# Side-chain replacements in an antibody Fv against a DUF3263 protein

The starting design was an antibody Fv, a paired heavy-chain and light-chain variable domain, modelled against a helical surface of a DUF3263 domain-containing protein from Actinomycetes. Nothing here was measured: all structures and effects on binding were computational predictions.

Target sequence: MEHIPAPRDGDEPAPPAAAEPALSEREQQILAFEQKWWKHAGAKEQAIRDTFELSSTRYYQLLNALLDNPAALAHDPVLVGRLRRLRSTRARTRRR

Starting design: VH: EVQLEQSGAELMKPGASVKISCKATGYTSPDSFIEWIKQRPGHSLEWIGEINLDNGDTYYNEKVKGKVTFTADASSNTAYMQLSSLTSEDSAVYYCARLDGTDDYWGQGTTLTVSS VL: DIELTQSPATLSVTPGDSVSLSCRASQSISIELHWYQQKSHESPRLLIKYARILESGIPSRFSGSGSGTDFTLSINSVETEDFGVYFCQQSRSKPYTFGGGTKLDIK

This is the structural model for those sequences.
Amino acid sequence: MEHIPAPRDGDEPAPPAAAEPALSEREQQILAFEQKWWKHAGAKEQAIRDTFELSSTRYYQLLNALLDNPAALAHDPVLVGRLRRLRSTRARTRRR
Amino acid sequence: EVQLEQSGAELMKPGASVKISCKATGYTSPDSFIEWIKQRPGHSLEWIGEINLDNGDTYYNEKVKGKVTFTADASSNTAYMQLSSLTSEDSAVYYCARLDGTDDYWGQGTTLTVSS
Amino acid sequence: DIELTQSPATLSVTPGDSVSLSCRASQSISIELHWYQQKSHESPRLLIKYARILESGIPSRFSGSGSGTDFTLSINSVETEDFGVYFCQQSRSKPYTFGGGTKLDIK
């Protein structure tokens, strides 16, 4: 559907109760960021701060929540599936 | 190109132990899991569990606890599965595989026959 | 454990027929359902991953659909090399589980 300007929140019909919300722009950017490979944790930590203006702790809180979101799995099943499998080992690698 | 090469067929007596190897050759990525799968004749595939080649972490199907032990040698990219106290129920083809959703590779299978 | 029920157990078809194979999960597995083909005396071969993504090198006559609990593998115009057993597998939760299989036989 193309557009007239996007409606304000109060102007829209209620969404169907079963629908999953689409990923936010930040959530999509986090997934795109996770596609990149990092040789060292420090380089990833710096890139997180530069890209998102987040601490590593807050970034990984957001990423962990995103990995449980069905919309993320639908968006990039291979990436999200891999990250879900790796989740327990990330606590041991000191991700910042 | 990644390949998984398993050790050869085994003919064993009840009560014995056997160790099956699975060597990954070609490119190997960090955070690699090796899955182990059992298939008895005329039956479906049964997931036994997995081992992380990098850190040795394991997960076992509860149905095989006490029967199976996984180990790994990261320097040679080889995973091992040891089966103990063999019975005829252990006669099967055993596969190792990488099931990470990016690439799937299966070993050729190792046939284990347990007979008296 | 998540149980996967495949139906039918056996399909007998003539080459050129189109078929659909069913896999039903005992609880929602979202799209974490994968399809394998196994020919006699061979290792399983991945066909479809995450319900609908065709694995590299697999012919386009194969396709997958579904989400949640109901999944379908479709083969348009079956060829002689397609005969064998087809398994579904879920990766939503451990232990990972496989369906009982559907045998595709020549009529």

Residues are numbered sequentially along each chain, not by an antibody numbering scheme.

Several heavy-chain residues gathered around target Arg85. Glu35 and Glu50 formed salt bridges with it, Phe33 lay against it, and Leu99 made a backbone hydrogen bond to it. Nearby, heavy-chain Asp31 rested on target Leu86. Light-chain Ile31, Glu32 and Tyr50 together covered a nonpolar patch formed by target Leu73, Pro77 and Val78, while light-chain Arg92 sat close to the similarly charged target Arg84.

Each variant was built from, and compared with, the best design up to that point, called the current lead. The starting design was the first lead.

## 1. Heavy-chain position 55

Glutamate in place of heavy-chain Asn55, in CDR-H2, left predicted affinity about the same. The asparagine had only grazed target Thr89, so there was little contact to lose. An acid might seem suited to this arginine-rich target, but the variant could not be placed on it with confidence, and no new interaction could be established. The replacement was not kept.

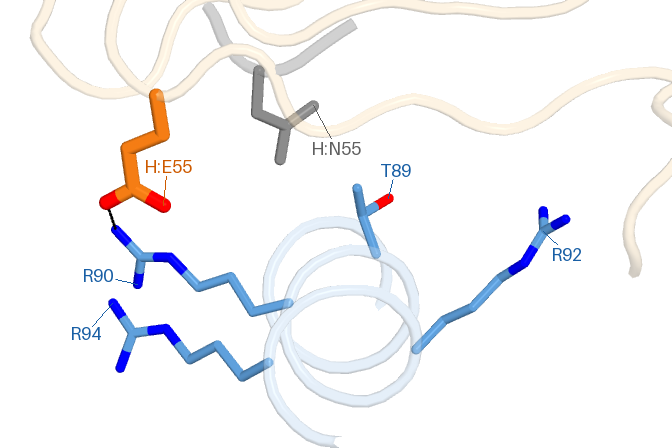
Glutamate (orange) in place of heavy-chain Asn55 (gray), with target Thr89, Arg90, Arg92 and Arg94 in blue. The close-ups each come from a single predicted structure, whose polar contacts are dashed; only those that persist from model to model count as bonds in the text.

## 2. Heavy-chain position 101

With leucine in place of heavy-chain Gly101, in CDR-H3, computed binding went down. The glycine had made only slight contact with target Val78, and the leucine variant had no reliable pose. Glycine takes little room and permits unusual backbone angles, so crowding or loop strain may have outweighed any benefit of offering valine a nonpolar partner. Gly101 stayed.

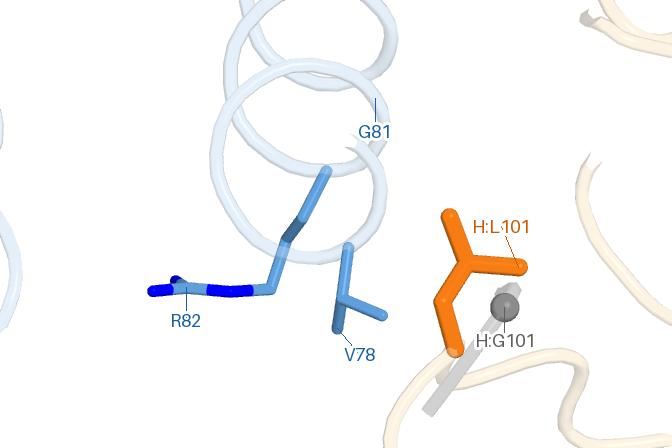
Leucine in place of heavy-chain Gly101, with target Val78, Gly81 and Arg82.

## 3. Heavy-chain position 99

Arginine in place of heavy-chain Leu99, also in CDR-H3, performed much like the current lead in silico. Both residues made a backbone hydrogen bond to target Arg85. A main-chain interaction can survive a change of side chain, which probably explains why even a positive charge was tolerated. The current lead was unchanged.

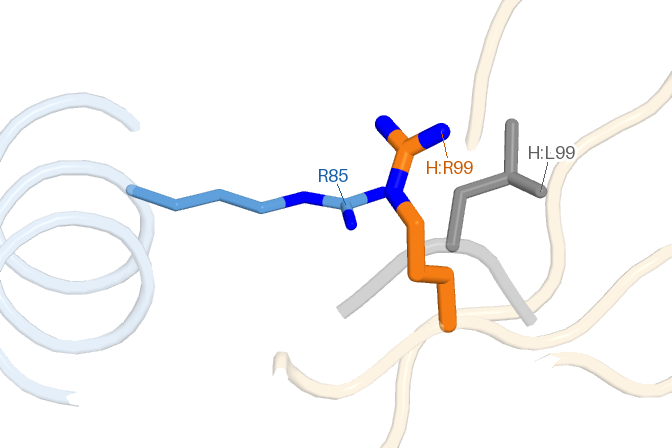
Arginine in place of heavy-chain Leu99, with target Arg85 and the earlier binder superimposed on the new pose.

## 4. Heavy-chain position 35

Aspartate in place of heavy-chain Glu35, in CDR-H1, was predicted to improve binding greatly. Either acid formed a salt bridge with target Arg85, so the type of contact did not account for the gain. Aspartate is shorter by one methylene group and has fewer rotatable bonds. It may have met the arginine at a better distance, or left more room for it among the surrounding side chains. This variant became the current lead.

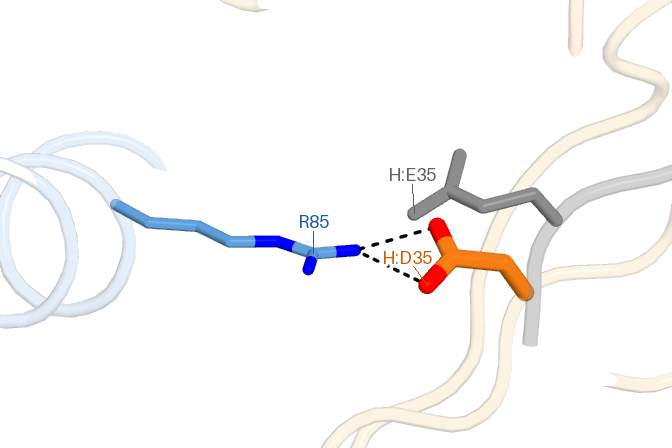
Aspartate in place of heavy-chain Glu35, with target Arg85.

## 5. Heavy-chain position 33

Leucine in place of heavy-chain Phe33, in CDR-H1, made no appreciable difference to computed binding. Like the aromatic ring, the leucine lay against target Arg85 and Leu86.

New contacts appeared elsewhere. Heavy-chain Thr58 made a backbone hydrogen bond to target Thr93, heavy-chain Glu62 formed a salt bridge with target Arg92, and light-chain Lys94 hydrogen-bonded to target Ser88. These brought no net advantage, though they may have compensated for the missing ring. Phe33 was retained.

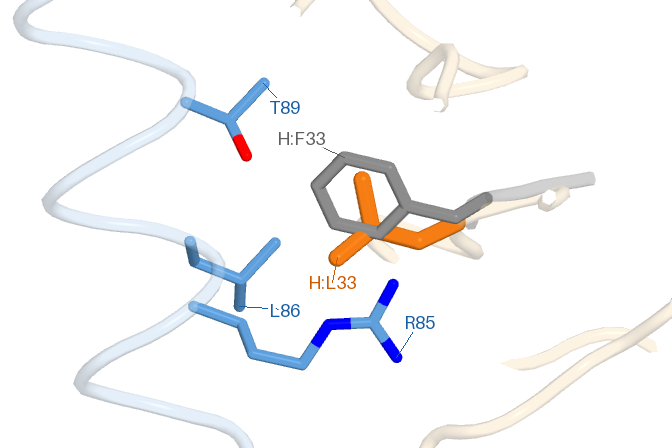
Leucine in place of heavy-chain Phe33, with target Arg85, Leu86 and Thr89.

## 6. Heavy-chain positions 33 and 99

A variant with asparagine in place of heavy-chain Phe33 and aspartate in place of heavy-chain Leu99 underperformed the current lead by a wide margin in silico. Phe33 had covered target Arg85 and Leu86, and Leu99 had made its backbone hydrogen bond to Arg85. With both replaced, the pose was too uncertain to interpret.

Asparagine offers little nonpolar surface, and another aspartate could have crowded the acids already around Arg85. Neither replacement was tested alone, so the loss could not be assigned to either. Both were discarded.

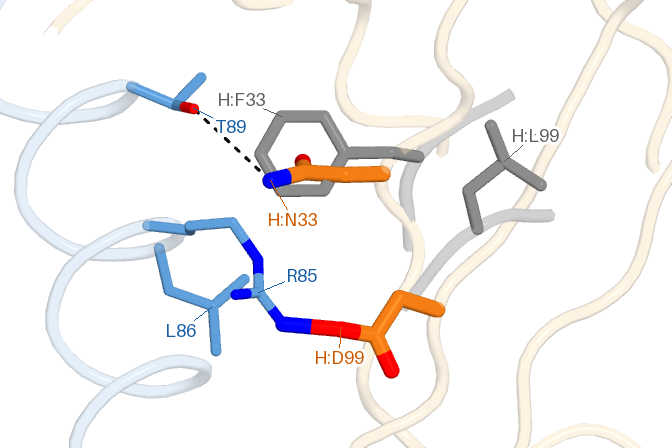
Asparagine and aspartate in place of heavy-chain Phe33 and Leu99, respectively, with target Arg85, Leu86 and Thr89.

## 7. Heavy-chain position 29

Predicted affinity hardly moved with phenylalanine in place of heavy-chain Ser29, in CDR-H1. Neither residue kept up a contact with the target. The added hydrophobic surface apparently had no partner within reach, even though it belonged to a binding loop. The serine remained.

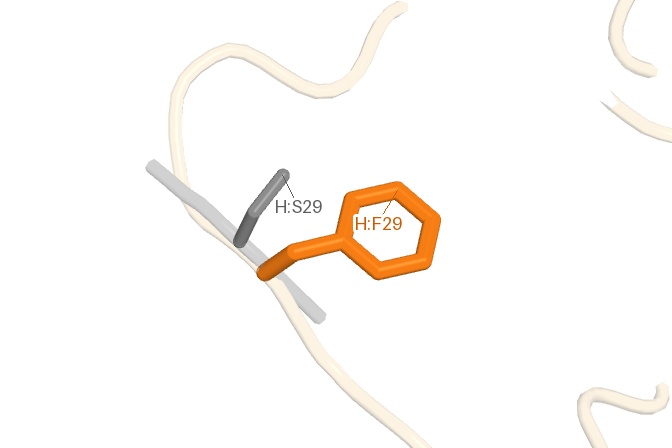
Phenylalanine in place of heavy-chain Ser29, with the earlier binder superimposed on the new pose and no target residue near enough to draw.

## 8. Light-chain position 50

Glutamate in place of light-chain Tyr50, in CDR-L2, was predicted to impair binding severely. The tyrosine had rested on target Pro77 and Val78, whereas the glutamate made no persistent contact. Proline and valine offer hydrocarbon surfaces that suit an aromatic ring but cannot compensate a carboxylate for shedding water, so lost packing was the likely cause. A new salt bridge between heavy-chain Asp100 and target Arg85 did not rescue the variant, and Tyr50 was kept.

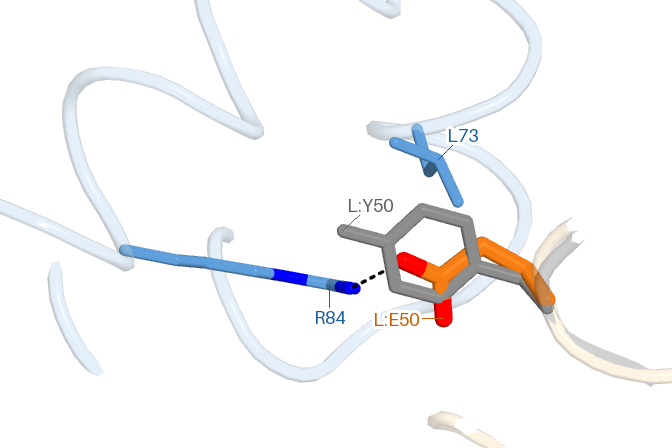
Glutamate in place of light-chain Tyr50, with target Leu73 and Arg84 and the earlier binder superimposed on the new pose.

## 9. Heavy-chain position 27

With arginine in place of heavy-chain Tyr27, in CDR-H1, computed binding held roughly steady. The tyrosine had lain against Trp37 in a target loop, and the arginine found no lasting partner. That aromatic contact, away from the helical site, therefore seemed to contribute little. The replacement was not carried forward.

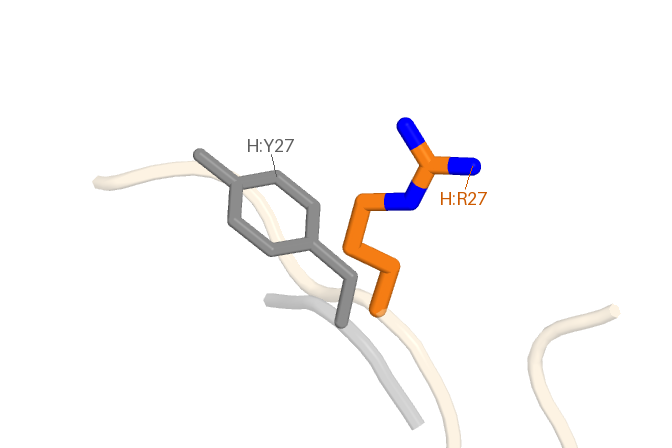
Arginine in place of heavy-chain Tyr27, with the earlier binder superimposed on the new pose and no target residue near enough to draw.

## 10. Heavy-chain position 52

Leucine in place of heavy-chain Asn52, in CDR-H2, gave higher predicted affinity. The asparagine had merely brushed target Leu86, but the leucine packed against it. The two side chains are similar in size, so the gain plausibly came from presenting hydrocarbon instead of a polar amide to a hydrophobic neighbor. The variant, carrying heavy-chain Asp35 and Leu52, became the current lead.

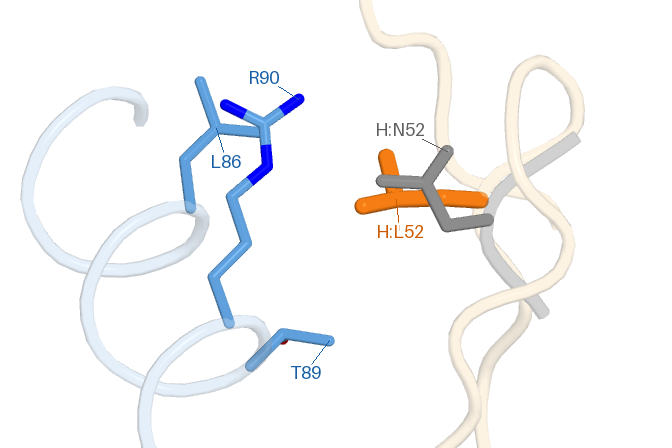
Leucine in place of heavy-chain Asn52, with target Leu86, Thr89 and Arg90.

## 11. Heavy-chain positions 57 and 59

Histidine in place of heavy-chain Asp57, together with aspartate in place of heavy-chain Tyr59, outperformed the current lead in silico. In CDR-H2, Asp57 had lain against target Thr93 and Tyr59 against target Arg92. Afterward, His57 rested on target Thr89, while Asp59 had no stable contact.

The changes extended beyond that loop. Heavy-chain Pro30 and Asp31 now packed against target Arg82, and Asp31 switched its salt bridge from target Arg90 to Arg82. Heavy-chain Glu50 and light-chain Lys94 lost their hydrogen bonds to target Thr89. The Fv seemed to have settled into a somewhat different fit, for which neither replacement alone could be credited. Both entered the current lead.

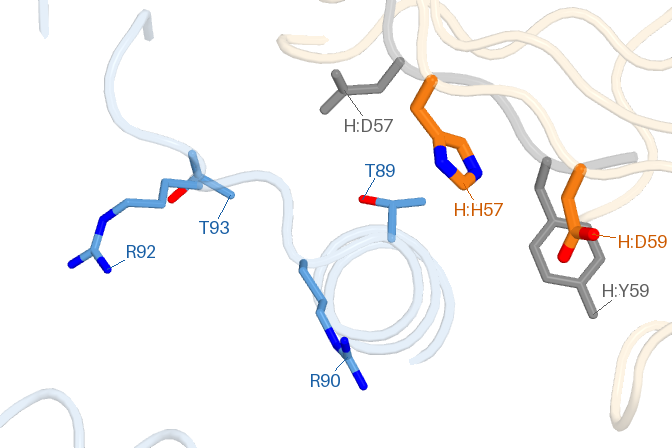
Histidine and aspartate in place of heavy-chain Asp57 and Tyr59, respectively, with target Thr89, Arg90, Arg92 and Thr93.

## 12. Light-chain position 96

Phenylalanine in place of light-chain Tyr96, in CDR-L3, was essentially neutral for predicted binding. Tyrosine had both packed against target Arg85 and hydrogen-bonded to it, while phenylalanine preserved only the packing. The hydroxyl thus appeared dispensable, perhaps because nearby acids already supplied the arginine with polar partners. The current lead kept its tyrosine.

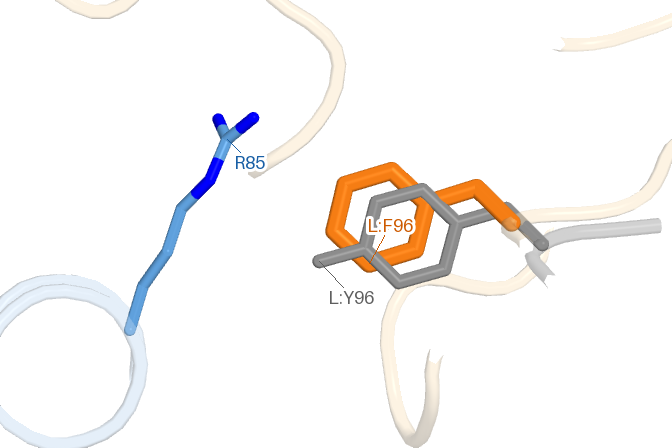
Phenylalanine in place of light-chain Tyr96, with target Arg85.

## 13. Heavy-chain position 100

Predicted affinity was lower with glutamate in place of heavy-chain Asp100, in CDR-H3. The aspartate had packed against target Arg85 and formed a salt bridge with it, but the glutamate scarcely reached it. The longer side chain probably put the same charge in a less useful place.

Heavy-chain Pro30 and Asp31 also lost their packing on target Arg82. Heavy-chain Leu99 regained its backbone hydrogen bond to target Arg85, and heavy-chain Arg98 no longer lay near that like charge, but these changes were evidently insufficient. Asp100 stayed.

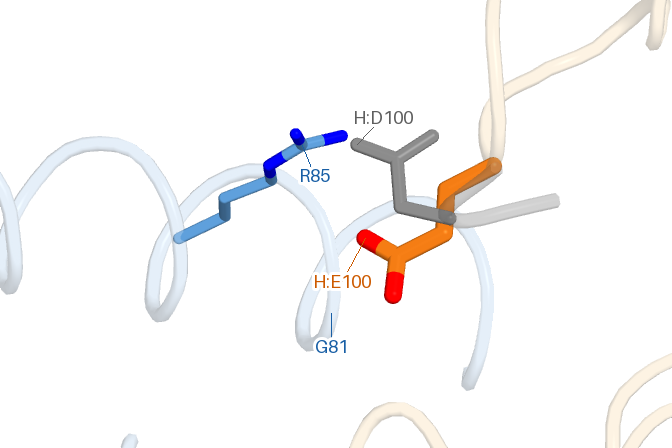
Glutamate in place of heavy-chain Asp100, with target Gly81 and Arg85.

## 14. Heavy-chain position 33

When leucine in place of heavy-chain Phe33 was tried in the current lead, computed binding went down sharply. Both side chains touched target Arg85, Leu86 and Thr89, so the immediate contacts did not explain the drop.

Elsewhere, heavy-chain Pro30 and Asp31 lost their packing on target Arg82, and heavy-chain His57 left target Thr89. Heavy-chain Glu50 and Leu52 packed against Thr89 instead, with Glu50 also forming a hydrogen bond. The same replacement had been neutral in variant 5, which suggested that the fit reached after the CDR-H2 replacements depended more on the ring. Phe33 was retained.

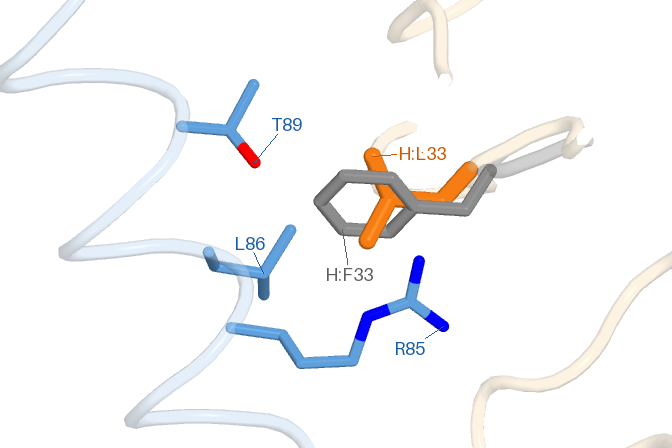
Leucine in place of heavy-chain Phe33, with target Arg85, Leu86 and Thr89.

## 15. Light-chain position 50

A variant with phenylalanine in place of light-chain Tyr50 matched the current lead fairly closely in silico. Its ring still covered target Pro77 and Val78, although heavy-chain Pro30 lost contact with target Arg82. Taken with the glutamate in variant 8, this implied that the ring mattered here and the hydroxyl did not. The replacement was not adopted.

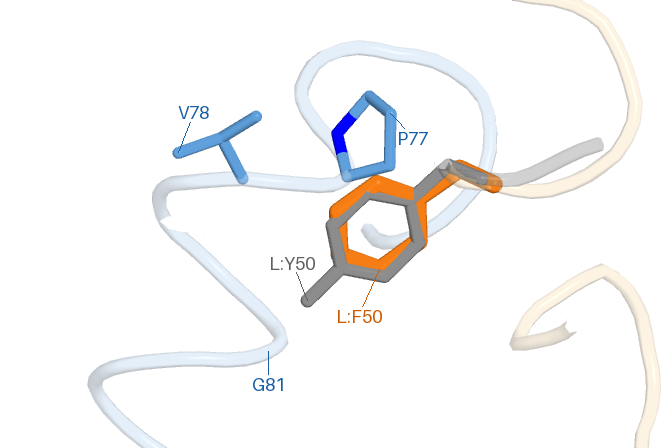
Phenylalanine in place of light-chain Tyr50, with target Pro77, Val78 and Gly81.

## 16. Heavy-chain position 35

Glutamate in place of heavy-chain Asp35, restoring the original residue, gave much lower predicted affinity. The salt bridge with target Arg85 persisted, and heavy-chain Arg98 was no longer close to that arginine, but heavy-chain Pro30 and Asp31 lost their packing on target Arg82. The result mirrored variant 4 and supported the inference that the shorter acid allowed a better overall fit. Asp35 remained.

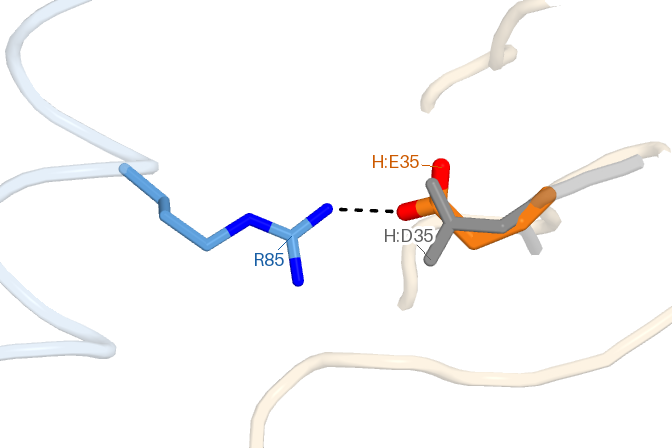
Glutamate in place of heavy-chain Asp35, with target Arg85.

## The final design and what this target wants

The best design was variant 11, with heavy-chain Asp35, Leu52, His57 and Asp59 and an unchanged light chain. It far outperformed the starting design in silico, and its interface was predicted with confidence.

Final design: VH: EVQLEQSGAELMKPGASVKISCKATGYTSPDSFIDWIKQRPGHSLEWIGEILLDNGHTDYNEKVKGKVTFTADASSNTAYMQLSSLTSEDSAVYYCARLDGTDDYWGQGTTLTVSS VL: DIELTQSPATLSVTPGDSVSLSCRASQSISIELHWYQQKSHESPRLLIKYARILESGIPSRFSGSGSGTDFTLSINSVETEDFGVYFCQQSRSKPYTFGGGTKLDIK

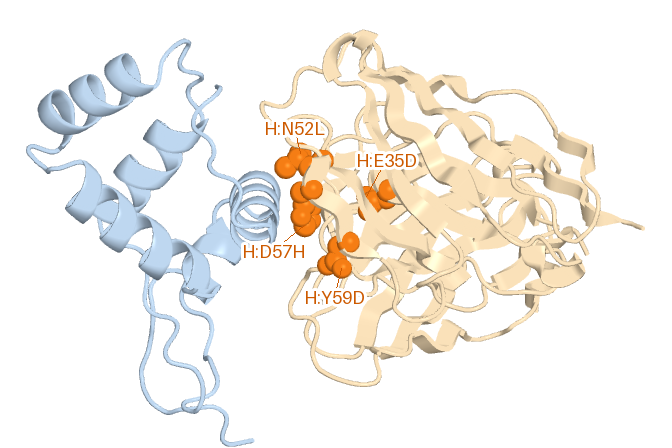
The whole final complex, with the target in pale blue, the binder in pale orange and the side chains that differ from the start as orange spheres.

Above all, the predictions favored well-placed acids and aromatic rings around target Arg85. Heavy-chain Asp35, Glu50 and Asp100 supplied the charge, with aspartate preferred to glutamate at both 35 and 100. Heavy-chain Phe33 spanned target Arg85, Leu86 and Thr89, and light-chain position 96 accepted either tyrosine or phenylalanine.

On the nonpolar patch, the predictions favored an aromatic ring at light-chain position 50 over target Pro77 and Val78. Light-chain Ile31, Lys49 and Ile53 added packing there, and light-chain Glu32 touched target Leu73 and paired with target Arg84, though these residues were never varied.

In the heavy chain, leucine was favored at 52, although its contact with target Leu86 was not evident in the final model. His57 and Asp59 were favored as a pair, in a fit that brought Pro30 and Asp31 against target Arg82.

The predictions argued against longer acids at heavy-chain 35 and 100, leucine at heavy-chain 101, an acid at light-chain 50, and the combination of heavy-chain Asn33 and Asp99. They also disfavored giving up the Phe33 ring once the CDR-H2 replacements were in place. Replacements at the peripheral heavy-chain positions 27, 29 and 55 offered no computed gain.